An antibody Fv against the UPF0102 protein PTH_1707

The target was PTH_1707, a UPF0102 family protein from Pelotomaculum thermopropionicum. Its binding site combined a highly charged helix face with neighboring strands and a loop near the C-terminus. All structures and binding outcomes here are predictions, with no experimental measurements behind them.

Target sequence: MADARKLLGRMGEEAAARYLEKKGCRILSRNHCCRLGELDLVVSDGDVLVFVEVRARTGEEYGLAQESITGRKKSRLRLLAWQYLKEKGKTGSMCRFDVIAVLFDREGRVKRLEHFENAF

Starting Fv: VH: QVQLVQSGAEVKKPGSSVKVSCKASGGSSSDIDISWVRQAPGQGLEYLGWINTYNGDKKYNEKFKGRVTITADKSTSTAYMELSSLRSEDTAVYYCARDDTSYFNYTEFAYWGQGTMVTVSS VL: DVVMTQSPLSLPVTLGQPASISCRSSQSLLTSSGFTFLYWFQQRPGQSPRRLIYKVSNLDSGVPDRFSGSGSGTDFTLKISRVEAEDVGVYYCMQGTRHPYTFGQGTKLEIK

Structure prediction before any mutation:
Amino acid sequence: MADARKLLGRMGEEAAARYLEKKGCRILSRNHCCRLGELDLVVSDGDVLVFVEVRARTGEEYGLAQESITGRKKSRLRLLAWQYLKEKGKTGSMCRFDVIAVLFDREGRVKRLEHFENAF
Amino acid sequence: QVQLVQSGAEVKKPGSSVKVSCKASGGSSSDIDISWVRQAPGQGLEYLGWINTYNGDKKYNEKFKGRVTITADKSTSTAYMELSSLRSEDTAVYYCARDDTSYFNYTEFAYWGQGTMVTVSS
Amino acid sequence: DVVMTQSPLSLPVTLGQPASISCRSSQSLLTSSGFTFLYWFQQRPGQSPRRLIYKVSNLDSGVPDRFSGSGSGTDFTLKISRVEAEDVGVYYCMQGTRHPYTFGQGTKLEIK
């Protein structure tokens, strides 16, 4: 169901955002959209800009860590990141791409959150 | 139901160390944040730091830098707080508190342990 | 560190009457993500603290609806519409926006 998947994605992004804030990152952007697509989260970790892809799932946690991002999606995310850097005048900044995977139980509670730094 | 059970009261001499345990149970999540807070007799609440019991991520209040060590054992869902070089002003009740992992409201300090009295006296 | 200042520090109240507790922060508690991590706790005599309100105005499960929270930025208020005998205790605000997390000094609510 489209509504259920959209809710799950939003739940995942909210969990990831709080997790990153508690680690000392600062949230710069959520769901940054342009013609090319959408960046889930953009954060700063000290002087490093981090582009974060958030994946939210329910059920068994094991599949969460094994999913990979397609080469096409990686290329698109890199292009989106470059556009963001140009828009913000930060093309000289250090950056990286992270993945945060969030597993929820049936009641919508976070069972597990895994953070993969430099995932691509 | 979520429950936090702490280790028993302790009487310590100045200069020694104390280690308080906090076992979390009753929730569906094994990936939780445990925070530590203390309260001296007749005084307010003072935050010490937090740890995630699954991955070991932690932060300390720099006021206690060098004296507080927070650890966790994910196999037992237990967090530990150790305070070294004890002084009489460290006499307090030490609390652990756990986050709420509900959707929309991933928030801290939702559930509290019963408290552990630590008395530092000669 | 963010300093949290409560007033009054002592609050004698007649049963059935309203009570109001102020909490002011030295810096805005609004995060760049649009949330304000301001919490209220109740500590009854001899007990552990209990969270009443999270993120300014959200009541925790099991907290009577006579409790409410409001405010924004640096100014926050906890209200009890009709004080009951079980409300005796010390009330603390706390900010979770900036590490280290900090508490107000506490407000002791007593029945006259």
């Amino acid at each position: 169901m489209a509504d259920a998947r959209k809710l799950l994605g939003r739940m995942g992004e909210e969990a990831a955002a709080r997790y990153l804030e508690k680690k000392g990152c600062r949230i710069l952007s959520r769901n940054h959209c342009c013609r090319l697509g959408e960046l889930d989260l953009v954060v700063s970790d000290g002087d490093v800009l981090v582009f974060v892809e958030v994946r939210a799932r329910t059920g068994e946690e094991y599949g969460l860590a094994q999913e990979s991002i397609t080469g096409r999606k990686k290329s698109r995310l890199r292009l989106l990141a470059w556009q963001y850097l140009k828009e913000k005048g930060k093309t000289g900044s250090m950056c990286r791409f992270d993945v945060i995977a969030v597993l929820f139980d049936r009641e919508g509670r976070v069972k597990r959150l895994e953070h993969f730094e430099n995932a691509f | 139901q979520v429950q936090l059970v702490q280790s028993g009261a302790e009487v310590k001499k100045p200069g020694s160390s104390v280690k308080v345990s906090c076992k979390a149970s009753g929730g569906s999540s094994s990936d939780i944040d445990i925070s530590w807070v203390r309260q001296a007799p007749g005084q307010g609440l003072e935050y010490l730091g937090w740890i995630n019991t699954y991955n070991g991520d932690k932060k300390y209040n720099e006021k206690f830098k060098g004296r507080v060590t927070i650890t966790a054992d994910k196999s037992t869902s237990t967090a530990y707080m150790e305070l070294s070089s004890l002084r009489s002003e460290d006499t307090a009740v030490y609390y652990c508190a756990r986050d709420d992992t509900s959707y929309f409201n991933y928030t801290e300090f939702a559930y509290w342990g019963q408290g552990t009295m630590v008395t530092v006296s000669s | 560190d963010v300093v949290m200042t409560q007033s009054p520090l002592s609050l004698p109240v007649t049963l059935g009457q309203p009570a109001s507790i102020s909490c002011r922060s030295s810096q805005s508690l609004l995060t760049s993500s649009g949330f304000t991590f301001l919490y209220w706790f109740q500590q009854r005599p001899g007990q552990s603290p209990r969270r009443l309100i999270y993120k300014v105005s959200n009541l925790d499960s099991g907290v009577p609806d006579r409790f409410s929270g409001s405010g924004s930025g640096t100014d926050f208020t906890l209200k009890i519409s009709r004080v009951e005998a079980e409300d005796v205790g010390v009330y603390y605000c706390m900010q979770g926006t900036r590490h280290p997390y900090t508490f107000g000094q506490g407000t002791k609510l007593e029945i006259k």

Binder residues carry H: or L: for the heavy or light chain, and target residues have no prefix. Numbering is sequential along each chain, with no antibody scheme.

1. The replacement L:F37D put aspartate in CDR-L1, where a phenyl ring had rested against Arg18 on the helix. It was predicted to weaken binding, so the start remained the running best. The aspartate could not be placed reliably, suggesting that an opposite charge was no substitute for a ring against this arginine.

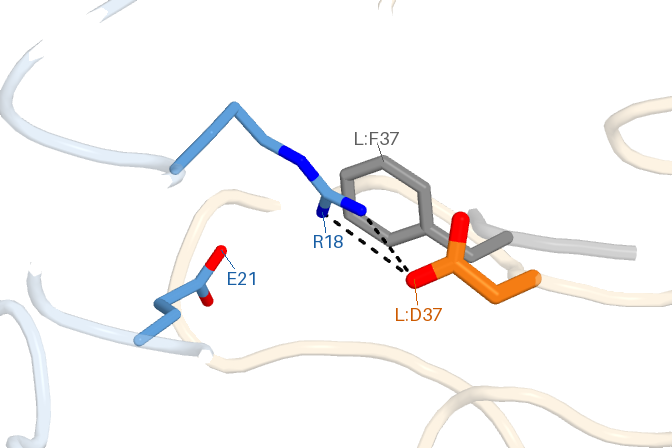
L:F37D near Arg18 and Glu21, with the old side chain gray, the new one orange and target residues blue. Dashes in these pictures mark polar contacts in a single prediction; only those that persist from model to model count as bonds in the text.

2. This variant combined H:D31Y, H:T101W and L:F35R. H:Asp31 had contacted Arg112 and the Leu113 backbone, H:Thr101 had paired backbones with Val110, and L:Phe35 had grazed Arg30. The set was predicted to stabilize the complex and became the running best. The tyrosine lay across Val110, Arg112 and Leu113, while the tryptophan reached Ala15, Arg109 and Val110. The arginine formed a salt bridge with Glu14, despite sitting near the like-charged Arg30. Broader packing and the new charge pair could each have contributed.

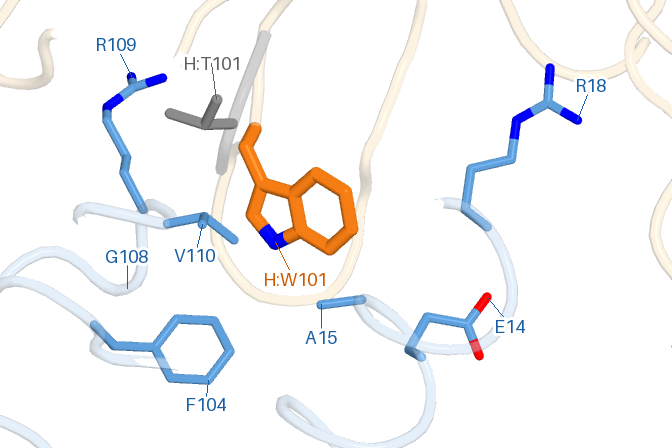
H:T101W with Ala15, Arg109 and Val110.

3. H:Y106W enlarged a CDR-H3 ring that had touched Arg18 and Lys22 and hydrogen-bonded to the lysine. The variant was predicted to bind more tightly and was carried forward. Tryptophan gave up the hydrogen bond but covered Tyr19 as well as Arg18 and Lys22. Surface contact with the helix probably mattered more here than a hydroxyl.

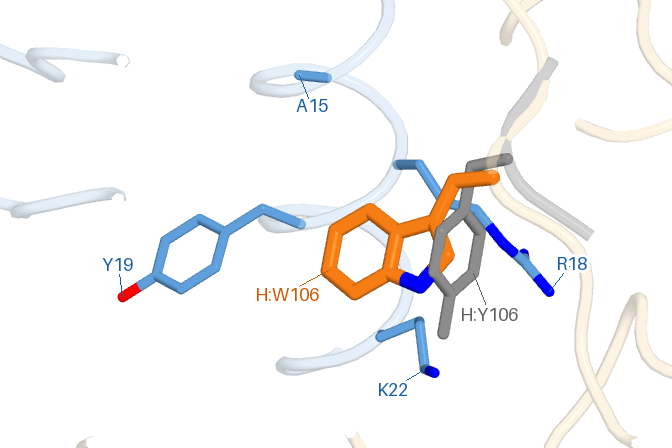
H:Y106W beside Arg18, Tyr19 and Lys22.

4. H:W101T restored threonine where the CDR-H3 tryptophan had met Ala15, Arg109 and Val110. It was predicted to be harmless but offered no gain, so tryptophan stayed. Threonine hydrogen-bonded to the Val110 backbone, while H:Asp100 paired with Arg109 and H:Tyr103 gained packing. These contacts may have offset the missing ring, which hints that the gain in variant 2 owed more to the other replacements.

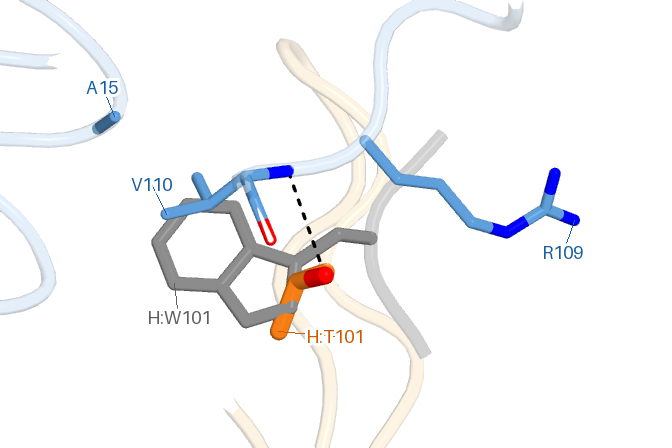
H:W101T near Ala15, Arg109 and Val110.

5. H:D57Y, H:K59E and H:W106Y came together. In CDR-H2, H:Asp57 had formed a salt bridge with Lys23, and H:Lys59 had touched Lys23 and bonded to the Lys22 backbone. H:Trp106 had covered Arg18, Tyr19 and Lys22. The combination was predicted to destabilize the complex greatly and was dropped. H:Tyr57 merely leaned on Lys23, H:Glu59 hardly reached Lys22, and H:Tyr106 lost Tyr19. Losing the polar anchors likely compounded the cost of the smaller ring.

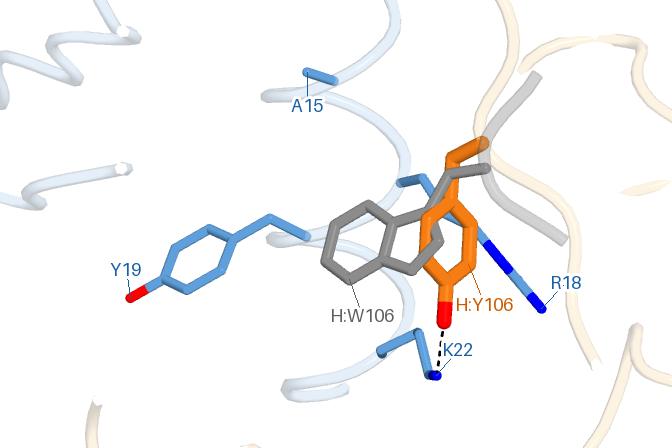
H:W106Y with Arg18, Tyr19 and Lys22.

6. The replacements here were H:W101L, H:F104Y and L:T31N. H:Trp101 had spanned Ala15, Arg109 and Val110; H:Phe104 had lain against Leu7, Arg10 and Met11; and L:Thr31 had brushed Glu21. Predicted binding hardly changed, and the running best stood. Leucine paired backbones with Val110, tyrosine shifted to Glu14, and asparagine hydrogen-bonded to Glu21. Gains and losses apparently balanced.

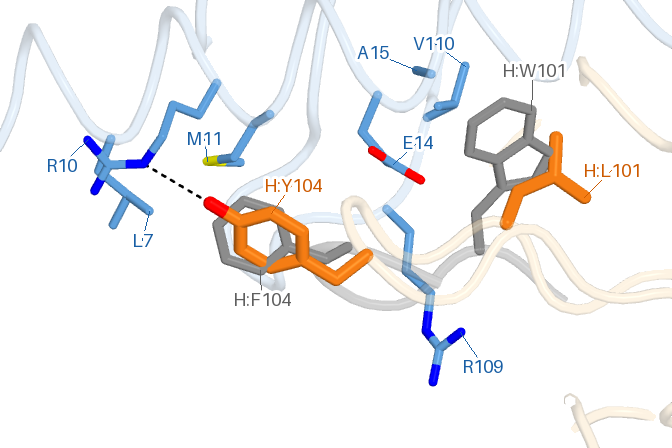
H:W101L and H:F104Y among Leu7, Met11, Glu14 and Val110.

7. H:W101G, H:W106Y and L:F37Y altered the rings that had rested on the Val110 loop, the helix around Tyr19, and Arg18, respectively. Together they were predicted to be harmful and were not kept. Glycine offered only a backbone hydrogen bond to Val110, both tyrosines touched only Arg18, and H:Phe104 left Leu7 and Met11. Thinner coverage of the helix was a plausible cause.

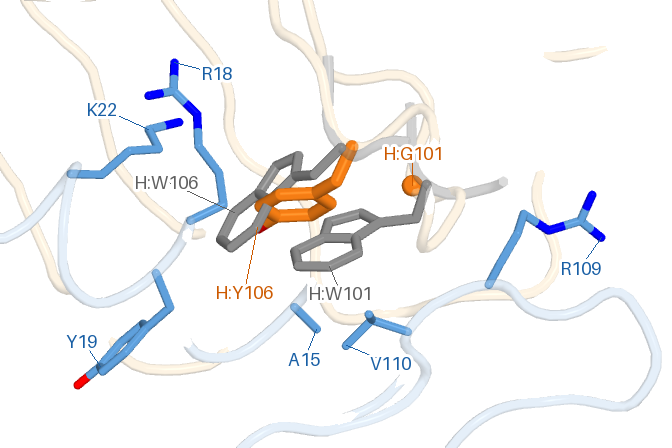
H:W101G and H:W106Y near Arg18, Tyr19, Lys22 and Val110.

8. H:S28T, H:S29R and L:S33D replaced serines that had hydrogen-bonded, in that order, to Asp105, the backbone of Val110 and Lys111, and Glu21. The variant was predicted to bind about as well and was not adopted. Those bonds disappeared, but L:Asp33 formed a salt bridge with Arg30, and L:Arg35 switched from Glu14 to Glu21. The new pairings may have compensated, even with the aspartate close to the acidic Glu21.

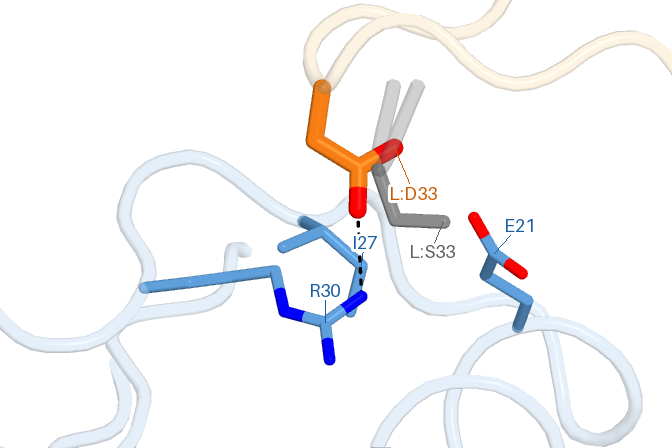
L:S33D with Glu21, Ile27 and Arg30.

9. L:T31R and L:F37L changed the threonine that had skimmed Glu21 and the ring against Arg18. The pair was predicted to weaken binding sharply and was discarded. Although the new arginine formed a salt bridge with Glu21, leucine scarcely met Arg18, and the L:Gly96 backbone lost its hydrogen bond to that residue. As in variant 1, a looser hold on Arg18 seemed likely, though L:T31R could have shared the blame.

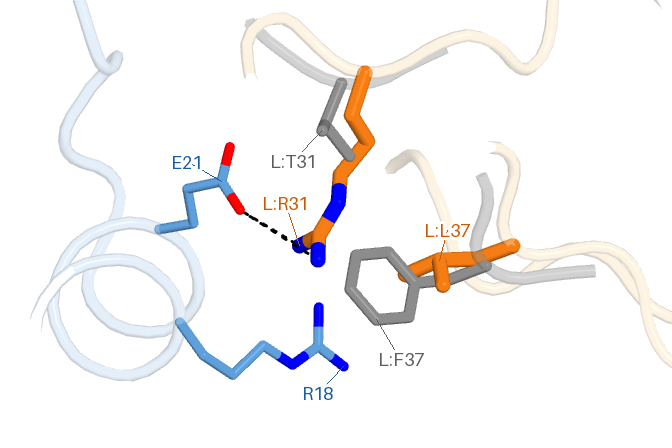
L:T31R and L:F37L beside Arg18 and Glu21.

10. This variant carried H:F104G, L:F37Y and L:G96S. H:Phe104 had covered Leu7, Arg10 and Met11, while both light-chain residues had engaged Arg18. The set was predicted to be neutral, leaving the running best unchanged. Glycine made only glancing contact, but tyrosine stayed on Arg18 and bonded to Glu21, and serine added a hydrogen bond to Arg18. Keeping an aromatic ring probably preserved what aspartate and leucine had lost.

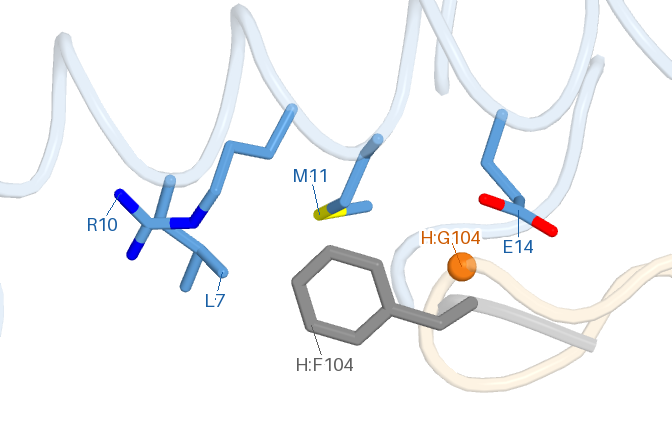
H:F104G near Leu7, Arg10, Met11 and Glu14.

11. H:W101T and H:F104G removed the CDR-H3 rings that had contacted Ala15, Arg109 and Val110, and Leu7, Arg10 and Met11, respectively. The pair was predicted to strengthen binding and became the running best. Threonine bonded to the Val110 backbone, and glycine only skimmed the target. Elsewhere, H:Asp99 paired with Lys22, L:Lys55 paired with Glu14, and H:Tyr103 settled on Met11. Both replacements had appeared separately in neutral variants, so perhaps shedding the rings together let the loop sit better.

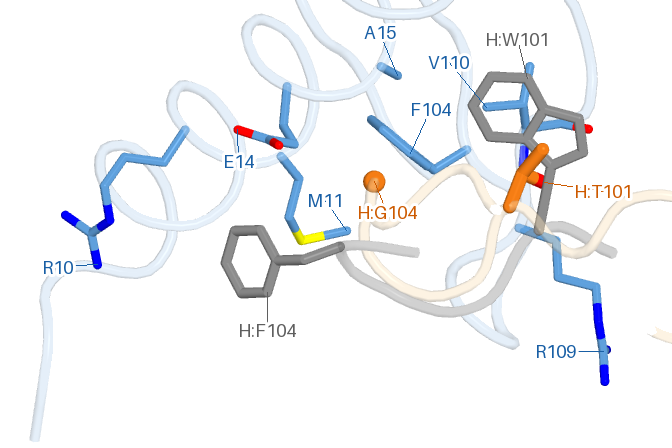
H:W101T and H:F104G among Met11, Glu14, Ala15 and Val110.

12. H:W106E put an acid where tryptophan now spanned Ala15, Arg18, Tyr19 and Lys22. This variant was predicted to bind more weakly, and tryptophan was retained. Glutamate touched Ala15 and Arg18 without forming a salt bridge, and the bridges from H:Asp99 and L:Lys55 were lost. Despite its basic neighbors, the position appeared to need breadth more than charge.

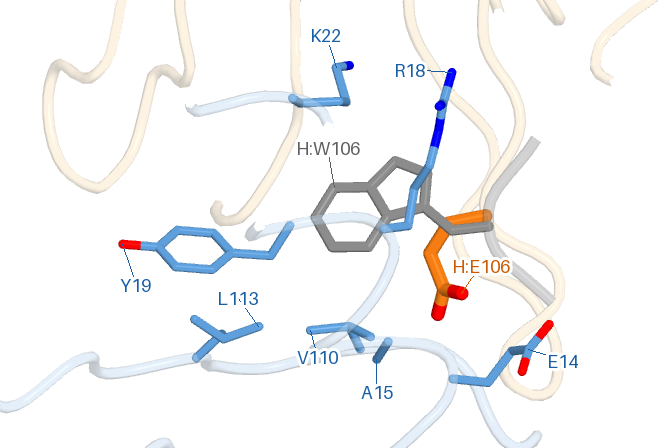
H:W106E with Ala15, Arg18, Tyr19 and Lys22.

13. L:S32T added a methyl group to a serine that had touched Arg26 and hydrogen-bonded to the Ile27 backbone. It was predicted to make little difference, so serine stayed. Threonine lost the Arg26 contact but kept the bond, presumably the more useful interaction.

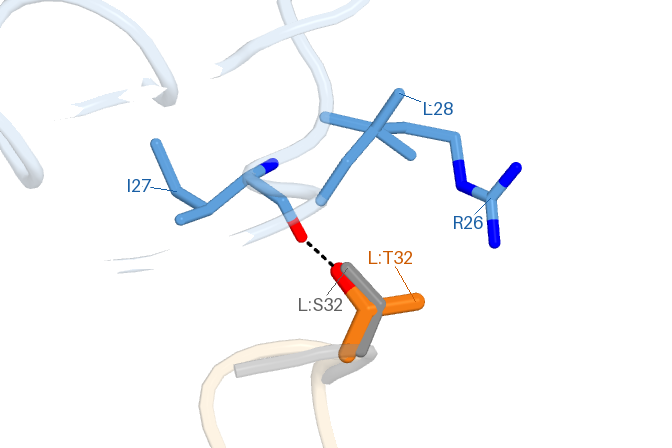
L:S32T beside Arg26, Ile27 and Leu28.

14. H:K59Y and L:S33F introduced rings where lysine had contacted Lys23 and the Lys22 backbone, and serine had touched Ile27. They were predicted to destabilize the complex and were set aside. Phenylalanine spread along Ile27 through Arg30, but tyrosine found no lasting contact. The lost lysine anchor may have outweighed the added packing, although neither replacement was tried alone.

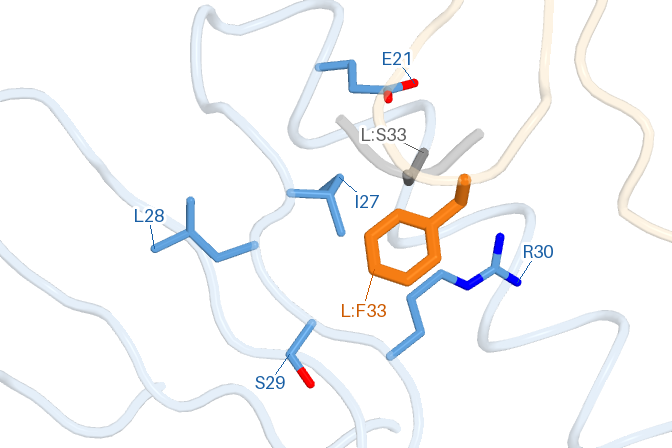
L:S33F near Ile27, Leu28, Ser29 and Arg30.

The best design overall was variant 11, predicted to bind far more tightly than the start. It carried H:D31Y, H:F104G, H:Y106W and L:F35R, with H:Thr101 back as it began.

Final Fv: VH: QVQLVQSGAEVKKPGSSVKVSCKASGGSSSYIDISWVRQAPGQGLEYLGWINTYNGDKKYNEKFKGRVTITADKSTSTAYMELSSLRSEDTAVYYCARDDTSYGNWTEFAYWGQGTMVTVSS VL: DVVMTQSPLSLPVTLGQPASISCRSSQSLLTSSGRTFLYWFQQRPGQSPRRLIYKVSNLDSGVPDRFSGSGSGTDFTLKISRVEAEDVGVYYCMQGTRHPYTFGQGTKLEIK

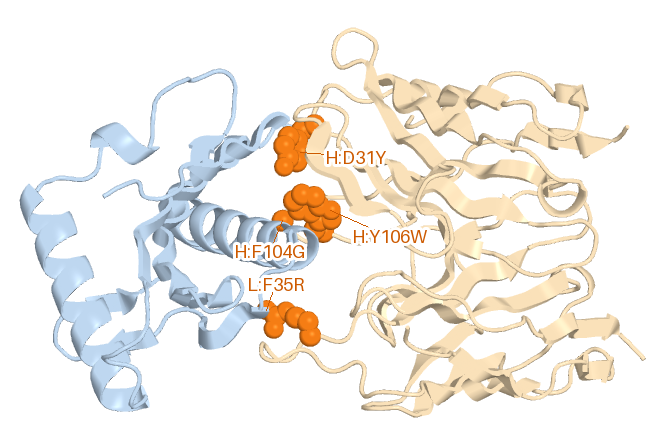
The whole final complex, with the target pale blue, the binder pale orange and side chains that differ from the start as orange spheres.

For this target, the predictions favored aromatic rings against the helix, most clearly H:Trp106 across Arg18, Tyr19 and Lys22, and L:Phe37 on Arg18. Complementary charges surrounded them: H:Asp33, H:Asp99 and H:Glu108 at Lys22, H:Asp57 at Lys23, and L:Arg35 and L:Lys55 at Glu14. H:Tyr31 covered the strand around Arg112, while H:Lys59 and the small polar H:Thr101 and L:Ser32 hydrogen-bonded to the target backbone.

Bulk elsewhere in CDR-H3 appeared dispensable, with H:Thr101 and H:Gly104 the favored pairing. The predictions argued against trading either key ring for an acid simply because basic residues lay nearby. With less certainty, since these changes came in combinations, they also argued against swapping L:Phe37 for leucine or giving up H:Asp57 and H:Lys59.